Changing an antibody Fv against a DUF3024 domain-containing protein

A tryptophan, its broad ring carried on a loop, marked the site at which an antibody Fv was modelled against a DUF3024 domain-containing protein from Betaproteobacteria. The structures and outcomes described here all came from computation, and none from an assay.

The target sequence, possibly one domain of the full protein, was: MAFSEFELKRIEHIIGGYCINISPKDQVTWNLLHFDYDVDKQSITLVEVRPDWRDNTITRRSPFVKITYVKSSQIWKMYWLRQNLQWDRYEPCESVESLEEFVRVVSQDEYGCFFG

The starting Fv was: VH: EVQLQESGPSLVKPSQTLSLTCSVTGDSVTNSIWSWIRKFPGNKLEYMGYIVSDELMSYHPSLKSRISITRDTSKNQYYLQLNSVTTEDTATYYCASYLQDVWGAGTTVTVSS VL: DIVLTQSPATLSVTPGDSVSLSCRASQSVDGDLHWYQQKSHESPRLLIKYASTRESGIPSRFSGSGSGTDFTLSINSVETEDFGMYFCQQSFLRRHTFGGGTKLEIK

A model of the two together, with the target as the first chain:
């Protein structure tokens, strides 16, 4: 079992809150481009959401960064999706200690890996 | 209808900061994603970046170290700042909506001593 | 970066001719490929979005096709107002890029 109900609520507050904050406020613009997250087991993945080019009523979710919780050491390992669609450790910051730190590192995007 | 108008200096010296303004009329600056695009001598277009929200901008990686795109809701404007310019930055600068269905008229900026 | 290669660089035609302009991407951009026209001393104008969807107000003589890496802008029966530069642009990656352009000129 990956995350408890309490942990999922914290993830929604911090990570979901971040996704809302960086996304457009206007619904028409939001439909063109916005951000969301997915949870799978112990991983949280940020995604960019855009309309599918064939059918604009369908959305396309494109992952770009994820963290995976390691319970034994109480850290999050941080990975990014390269343009060749391979996940690699994010070498500038291979781990973070909290969801808040993850948000800060992603938002800073020091090397243009996430929003560049 | 939505209209965009660029303003700013036509001449900037090397190593200085280029600052341009895009005035938005016909809609709120907060109601869309706004971009900057430039056209070099020789008709080459470069997509410089866009502002999604006050918390998120996307910049071309070759420009990330010296570009800034911001907006001001009270003035209904968004801005381009390009630091440490060289003669290679001489271009016509356009503001445009995210998928470029609305463009400003363009403003020509020359970087010269 | 995704490189868009447009060909030919220059296309000389007589009004009434039908032409095809090519845009080839260095990797797949699915259908996130858009076409612009820019006449002398004007701002670019969006013609075709998402490979094949004509923008409102664009004459039906303009059409787009393709997906993946190979895209075509077609102009049936070129009119005198159609001469100018044509650019493709991809929005598949956040790092949007433009092609080098094709100049459509009178023969």
């Amino acid at each position: 079992m990956a995350f408890s109900e309490f942990e999922l609520k914290r993830i929604e507050h911090i990570i979901g809150g971040y996704c809302i904050n960086i996304s457009p406020k206007d619904q028409v613009t939001w439909n063109l481009l916005h951000f969301d997250y997915d949870v799978d087991k112990q991983s949280i993945t940020l995604v960019e959401v855009r309309p599918d080019w064939r059918d604009n009523t369908i959305t396309r979710r494109s992952p770009f960064v994820k963290i995976t919780y390691v319970k034994s050491s109480q850290i999050w390992k941080m990975y990014w999706l390269r343009q060749n669609l391979q996940w690699d450790r994010y070498e500038p910051c291979e781990s973070v200690e909290s969801l808040e730190e993850f948000v800060r590192v992603v938002s800073q995007d020091e090397y243009g890996c996430f929003f560049g | 209808e939505v209209q965009l108008q660029e303003s700013g200096p036509s001449l900037v010296k090397p190593s200085q900061t280029l600052s341009l303004t895009c005035s938005v009329t016909g809609d709120s600056v907060t109601n869309s994603i706004w971009s900057w695009i430039r056209k070099f001598p020789g008709n080459k277009l470069e997509y410089m970046g866009y502002i999604v929200s006050d918390e998120l901008m996307s910049y071309h990686p070759s420009l990330k170290s010296r570009i800034s795109i911001t907006r001001d809701t009270s003035k209904n404007q968004y801005y381009l700042q390009l630091n440490s310019v060289t003669t290679e930055d001489t271009a016509t600068y356009y503001c445009a909506s995210y998928l470029q269905d609305v463009w400003g008229a363009g403003t020509t900026v020359t970087v010269s001593s | 970066d995704i490189v868009l290669t447009q060909s030919p660089a220059t296309l000389s035609v007589t009004p009434g001719d039908s032409v095809s302009l090519s845009c080839r991407a260095s990797q797949s951009v699915d259908g996130d490929l858009h076409w612009y026209q820019q006449k002398s001393h004007e701002s670019p104008r969006l013609l075709i979005k998402y490979a094949s969807t004509r923008e409102s107000g664009i004459p039906s003589r303009f059409s787009g096709s393709g997906s993946g890496t190979d895209f075509t802008l077609s102009i049936n029966s070129v009119e005198t107002e159609d001469f100018g530069m044509y650019f493709c642009q991809q929005s598949f990656l956040r790092r949007h890029t433009f092609g080098g352009g094709t100049k459509l000129e009178i023969k």

Binder residues carry the prefix H: for the heavy chain or L: for the light chain, and target residues have no prefix. Numbering runs sequentially along each chain and follows no antibody scheme.

In the starting model, that tryptophan, W53, lay against L:D30, L:Y50 and L:S67. Nearby, the target's R50 and R60 formed salt bridges with light-chain aspartates. The heavy chain covered a mostly nonpolar patch made of I22, P24, L33, F35 and F115, and both chains reached G116 at the end of the target sequence. A script chose the changes, and each candidate was compared with its parent, the best design up to that point.

With H:E55→Y, L:Y50→D and L:R94→E introduced, the predicted affinity for the target fell sharply. In the parent, H:E55 rested against N21 and I22, and L:Y50 against W53. L:R94, in CDR-L3, formed a salt bridge with E48, donated a hydrogen bond to the backbone of F114 and leaned on F115. The candidate could not be placed reliably, so its contacts were unknown. A glutamate facing E48 would be expected to turn attraction into repulsion, though the other changes may also have contributed. The starting design remained the parent.

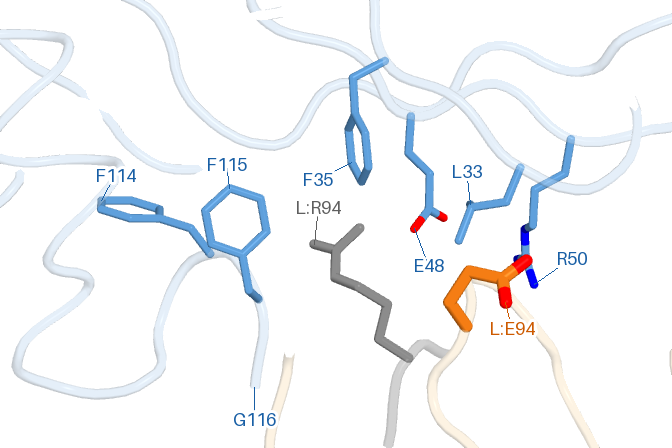
L:R94→E laid onto the parent's pose near E48, F114 and F115, with the old side chain gray, the new one orange and target residues blue. Only one of the repeated predictions is pictured each time, with dashes for its possible hydrogen bonds; the text follows the consensus of the predictions, so the two can differ.

H:L56→Y, H:L99→D and L:S91→N, applied together, yielded a looser predicted binder. The tyrosine in CDR-H2 met the same I22, F35 and F115 as the leucine had, and H:99 had no consistent contact in either form. L:N91 only grazed R50, where the serine's backbone had made a hydrogen bond. Despite some new light-chain contacts, the hydrogen bond from H:S53 to I22 and the salt bridge from L:D30 to R60 disappeared. The larger side chains may have shifted the fit, and the candidate was set aside.

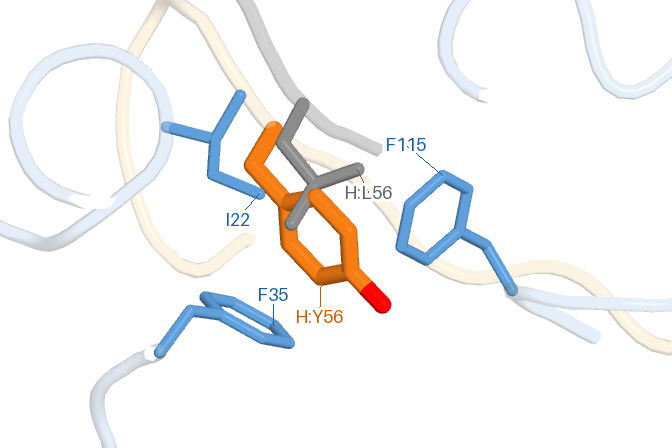
H:L56→Y beside I22, F35 and F115.

With H:N31→R and H:E55→N in place, the target was predicted to be engaged better than by the parent. In CDR-H1, the arginine kept the backbone hydrogen bond to T29 and also reached D26, bringing a positive charge near an acidic residue. In CDR-H2, the asparagine retained the glutamate's contacts with N21 and I22 and added hydrogen bonds to the backbone and side chain of N21. An amide can both donate and accept hydrogen bonds, which plausibly suited that neighbor. L:D30 also gained a salt bridge with R54. Either change could have driven the gain, and both were carried forward.

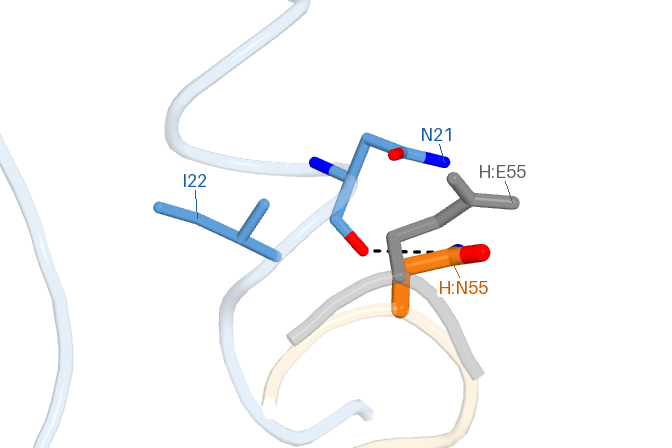
H:E55→N beside N21 and I22.

When H:S53→F, H:N55→D and L:Y50→L were introduced, predicted affinity dropped steeply. No dependable model of the complex emerged, leaving only the parent's contacts as a guide. Phenylalanine lacked the hydroxyl that H:S53 offered to the backbone of I22, aspartate lacked the donor group that H:N55 presented to N21, and leucine removed an aromatic ring from beside W53. Any of these could have been costly, and none was kept.

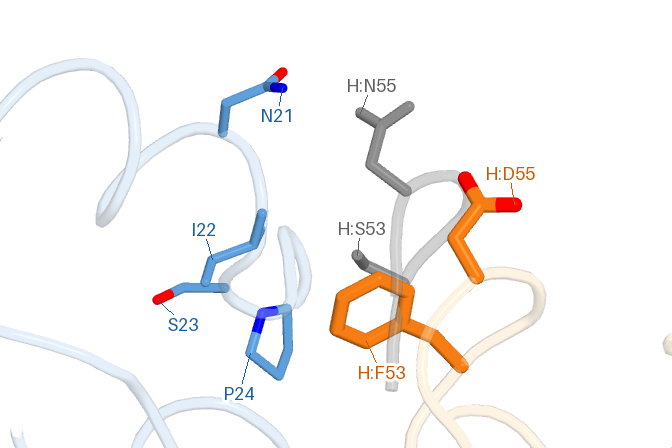
H:S53→F and H:N55→D near N21, I22, S23 and P24.

The pair H:Y98→D and L:Y50→E gave a much looser binder in the prediction. H:98, in CDR-H3, traded contact with L33 for a salt bridge with R50, while L:E50 still lay against W53. However, L:S91 and L:F92 lost their backbone hydrogen bonds to R50, and L:D30 lost its salt bridge with R54. The new charge pair apparently could not make up for these losses and for replacing both aromatic rings with acids. The parent stayed.

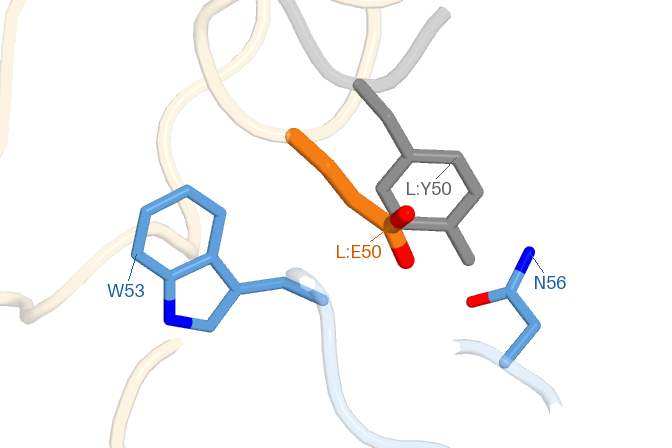
L:Y50→E beside W53 and N56.

With H:V52→F alone, modelled engagement of the target was worse than the parent's. The valine in CDR-H2 had fitted against both P24 and L33, whereas the phenylalanine kept only L33, and L:F92 lost contact with R60. Both side chains are hydrophobic, so the likely problem was shape: a compact, branched residue seemed to suit this spot better than a large ring. Valine was retained.

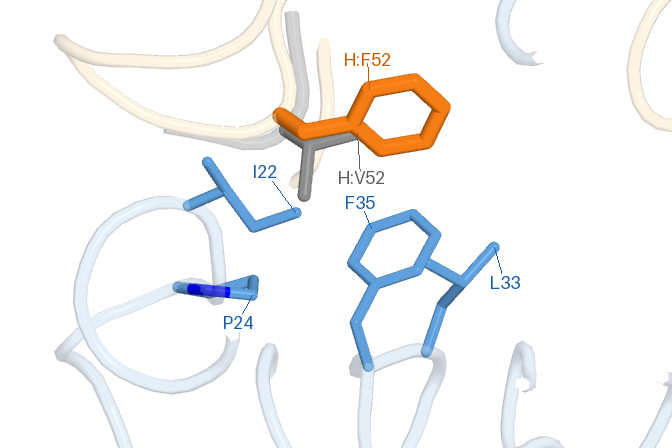
H:V52→F among I22, P24, L33 and F35.

After L:D30→E was introduced, predicted affinity held steady. The aspartate in CDR-L1 had rested against W53, hydrogen-bonded to it and paired with R54. The longer glutamate gave up those contacts and paired with R60 instead. With more than one arginine within reach, the acid apparently exchanged partners at little net cost. The parent was unchanged.

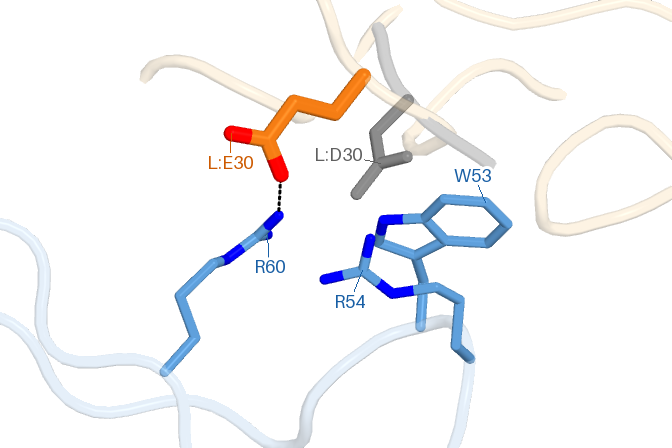
L:D30→E near W53, R54 and R60.

Applying H:R31→Y, H:V52→P and H:M57→Y yielded a weaker predicted binder. H:Y31 lost the arginine's contact with D26 and its backbone hydrogen bond, and only brushed T29. H:P52 made faint contact with P24, L33 and F35, where valine had sat firmly against P24 and L33. H:57 stayed at the fringe of F115 in both forms. The thinner contacts at H:31 and H:52 offered a likely explanation, which new contacts from H:Y50 to L33 and H:S53 to S23 did not offset. The changes were dropped.

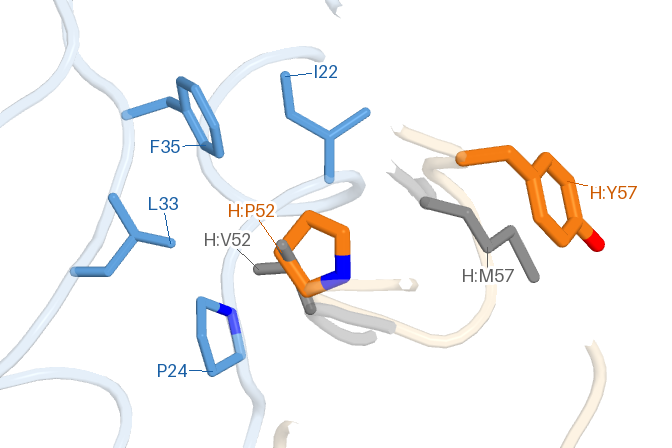
H:V52→P and H:M57→Y, shown with I22, P24, L33 and F35.

With H:R31→A and H:Y98→Q in place, the target was predicted to be held far less well than by the parent. Alanine preserved the hydrogen bond to T29, which needed only the backbone, but no longer reached D26. Glutamine lost the tyrosine's contact with L33 and found no lasting replacement. Both changes removed side-chain contacts, so their shares of the loss could not be separated, and neither was adopted.

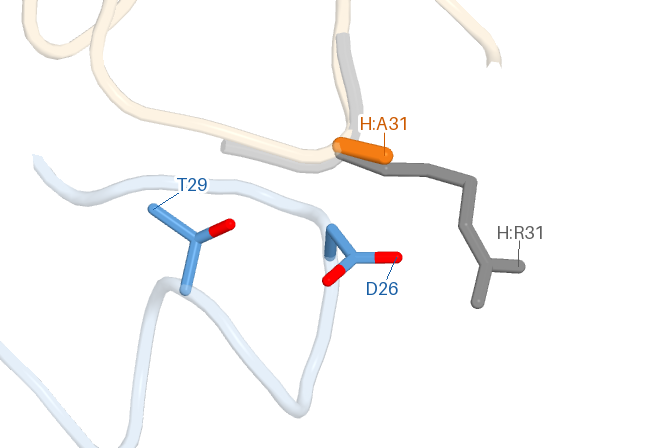
H:R31→A beside D26 and T29.

With L:S91→D introduced, the computed affinity for the target rose. This CDR-L3 residue kept its backbone hydrogen bond to R50 and added a salt bridge to the same arginine. Further along the loop, L:R94 gained contact with F114 and L:R95 formed a backbone hydrogen bond with G116, although L:F92 lost contact with R60. As a single change, it could be credited with the gain. The similarly sized but neutral asparagine had scarcely reached R50 in an earlier combination, consistent with the charge being what helped. This candidate became the parent.

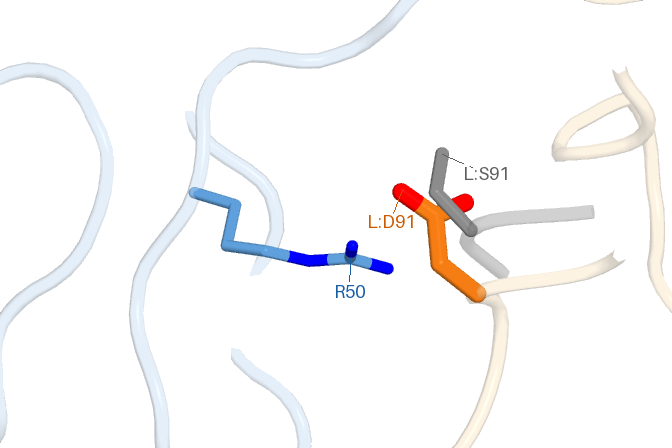
L:S91→D beside R50.

L:E55→M, applied to the new parent, yielded a binder predicted to be equivalent to it. Neither glutamate nor methionine at this CDR-L2 position made sustained contact with the target, which probably explained why removing a charge mattered so little. The glutamate stayed.

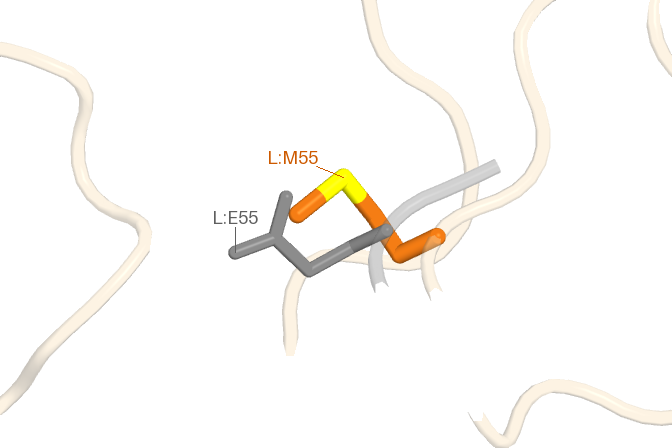
L:E55→M, with no target residue close enough to be drawn.

With H:R31→N, H:N55→Y and L:L93→E in place, predicted engagement was far poorer than the parent's. H:R31 formed a salt bridge with D26 in this parent; asparagine still touched D26 and bonded to T29 through its backbone, but could not pair charges. H:Y55 lay against N21 and I22 without the asparagine's hydrogen bonds, and L:E93 largely withdrew from Q83, on which the leucine had rested. H:T30, L:D1 and L:D30 also lost polar contacts, while H:K64 gained a salt bridge with D109. The damage seemed to be spread across the interface, and the candidate was discarded.

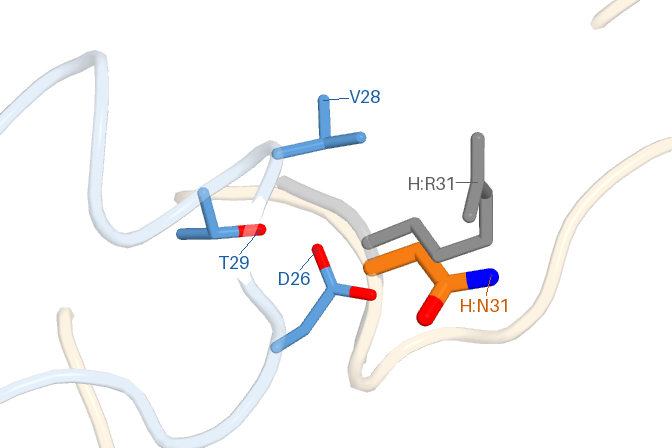
H:R31→N near D26, V28 and T29.

On introducing H:L56→D, H:M57→W and H:Y98→L, predicted affinity fell a long way. The candidate's position on the target was too uncertain for contacts to be read. In the parent, H:M57 only skimmed F115 and H:Y98 only skimmed L33 and R50, whereas H:L56 nestled among I22, F35 and F115. Placing a carboxylate in that nonpolar patch was a plausible cause, since burying a charge without a partner is costly, but it was not tested alone. The parent was kept.

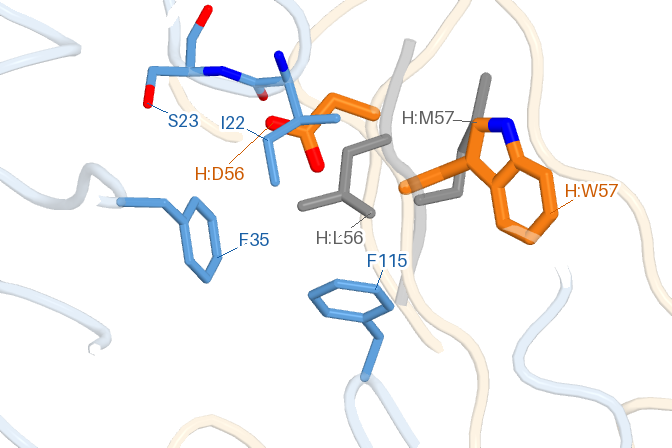
H:L56→D and H:M57→W laid onto the parent's pose near I22, S23, F35 and F115.

H:S32→N, H:Y98→F and L:H96→Y together yielded a tighter predicted binder. H:N32 kept the serine's backbone hydrogen bond to T29. H:F98 settled against L33 and R50, which the tyrosine had touched only lightly, and L:Y96 came just within reach of R50, where histidine had made no regular contact. Elsewhere, L:I2 and L:R94 engaged Q83 and L:F92 met L85. L:D1 lost its hydrogen bond to Q83, L:D32 its salt bridge with R50, and L:D91 its backbone bond to R50. This broad rearrangement did not single out any change, and all were carried into the new parent.

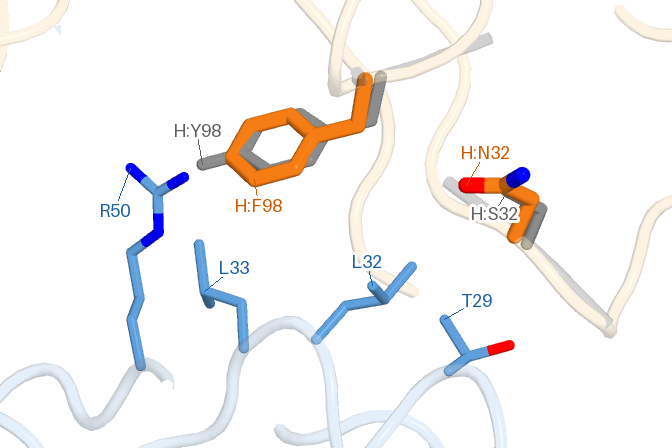
H:Y98→F and H:S32→N, shown with T29, L32, L33 and R50.

With H:Y59→W and H:F98→D in place, the target was engaged much worse in the prediction. The tryptophan in CDR-H2 lay against D109 and F115 but lost the backbone-to-backbone hydrogen bond that H:Y59 had made with F115. Nearby, H:P61 lost G112 and H:K64 lost its bond to D109. H:D98 gave up L33 and only grazed L32 and R50, while H:I33 also lost L33. L:Y96 gained a hydrogen bond to R50, but the loss of nonpolar cover over L33 and the disturbance around F115 probably outweighed it. Neither change was retained.

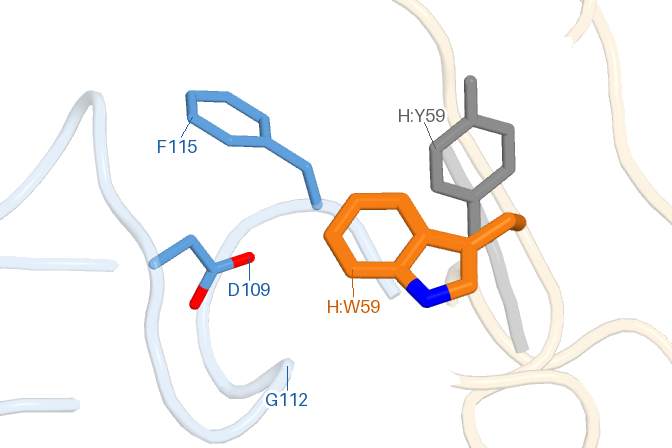
H:Y59→W near D109, G112 and F115.

With H:F98→W introduced, predicted affinity stayed about level. The larger ring kept L33 and R50 and extended to L32, and L:D91 regained its backbone hydrogen bond to R50. The position evidently had room for tryptophan, but the contacts did not explain why the additions brought no gain. Phenylalanine remained.

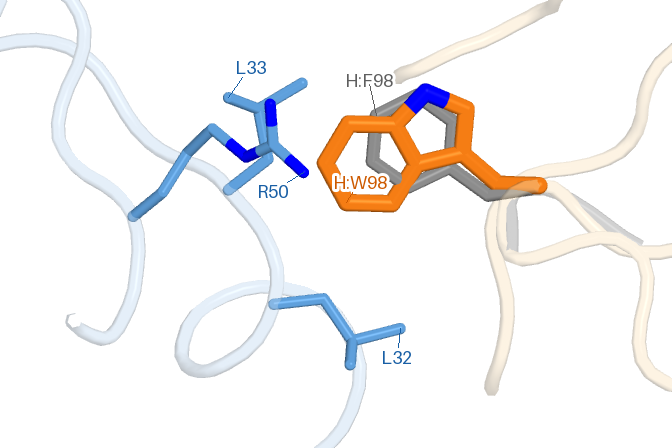
H:F98→W beside L32, L33 and R50.

H:F98→Y, applied to the same parent, yielded a binder of equivalent predicted strength. Tyrosine still lay against L33 but now met R50 through a hydrogen bond. L:D91 again recovered its backbone bond to R50, and H:N55 touched I22. Because this reversal cost nothing evident, the earlier gain probably owed more to H:S32→N, L:H96→Y or both than to H:Y98→F. The parent was left as it was.

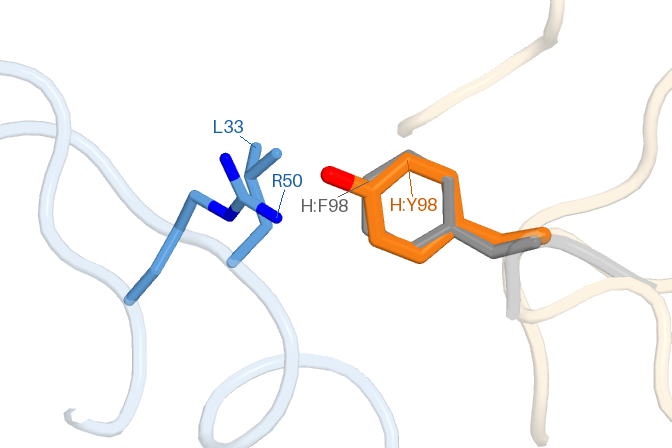
H:F98→Y beside L33 and R50.

The best design overall therefore carried H:N31→R, H:S32→N, H:E55→N, H:Y98→F, L:S91→D and L:H96→Y. It was predicted to bind far better than the starting Fv, and its interface was modelled with confidence.

Its sequence was: VH: EVQLQESGPSLVKPSQTLSLTCSVTGDSVTRNIWSWIRKFPGNKLEYMGYIVSDNLMSYHPSLKSRISITRDTSKNQYYLQLNSVTTEDTATYYCASFLQDVWGAGTTVTVSS VL: DIVLTQSPATLSVTPGDSVSLSCRASQSVDGDLHWYQQKSHESPRLLIKYASTRESGIPSRFSGSGSGTDFTLSINSVETEDFGMYFCQQDFLRRYTFGGGTKLEIK

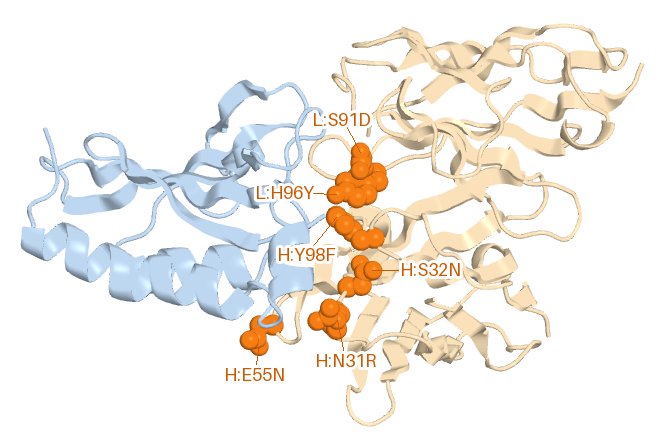
The whole final complex, with the target pale blue, the binder pale orange and the side chains that differ from the start as orange spheres.

Taken together, the predictions favored acids facing the target's arginines from the light chain. The clearest case was aspartate at L:91 against R50, supported by L:D32 against R60, while L:30 accepted aspartate or glutamate. On the heavy chain they favored arginine at H:31 toward D26 and asparagine at H:55 beside N21, though these were only gained as a pair. Small, polar H:S53 bonded to the backbone of I22, and further hydrogen bonds ran from CDR-H1 to T29 and from H:S58 and H:Y59 to F115.

For the nonpolar surfaces, the predictions favored compact valine at H:52 against P24 and L33, leucine at H:56 among I22, F35 and F115, and an aromatic ring at H:98 over L33, where phenylalanine, tyrosine and tryptophan served about equally. The best design also kept L:Y50 against W53, L:L93 against Q83, and L:R94 and L:R95 along the target's C-terminal stretch.

A bulky ring at H:52 was disfavored on its own. Acids at H:56 or L:94, and non-aromatic residues at H:98 or L:50, appeared only in combinations predicted to bind far worse, so they were choices to avoid even though their individual costs remained uncertain.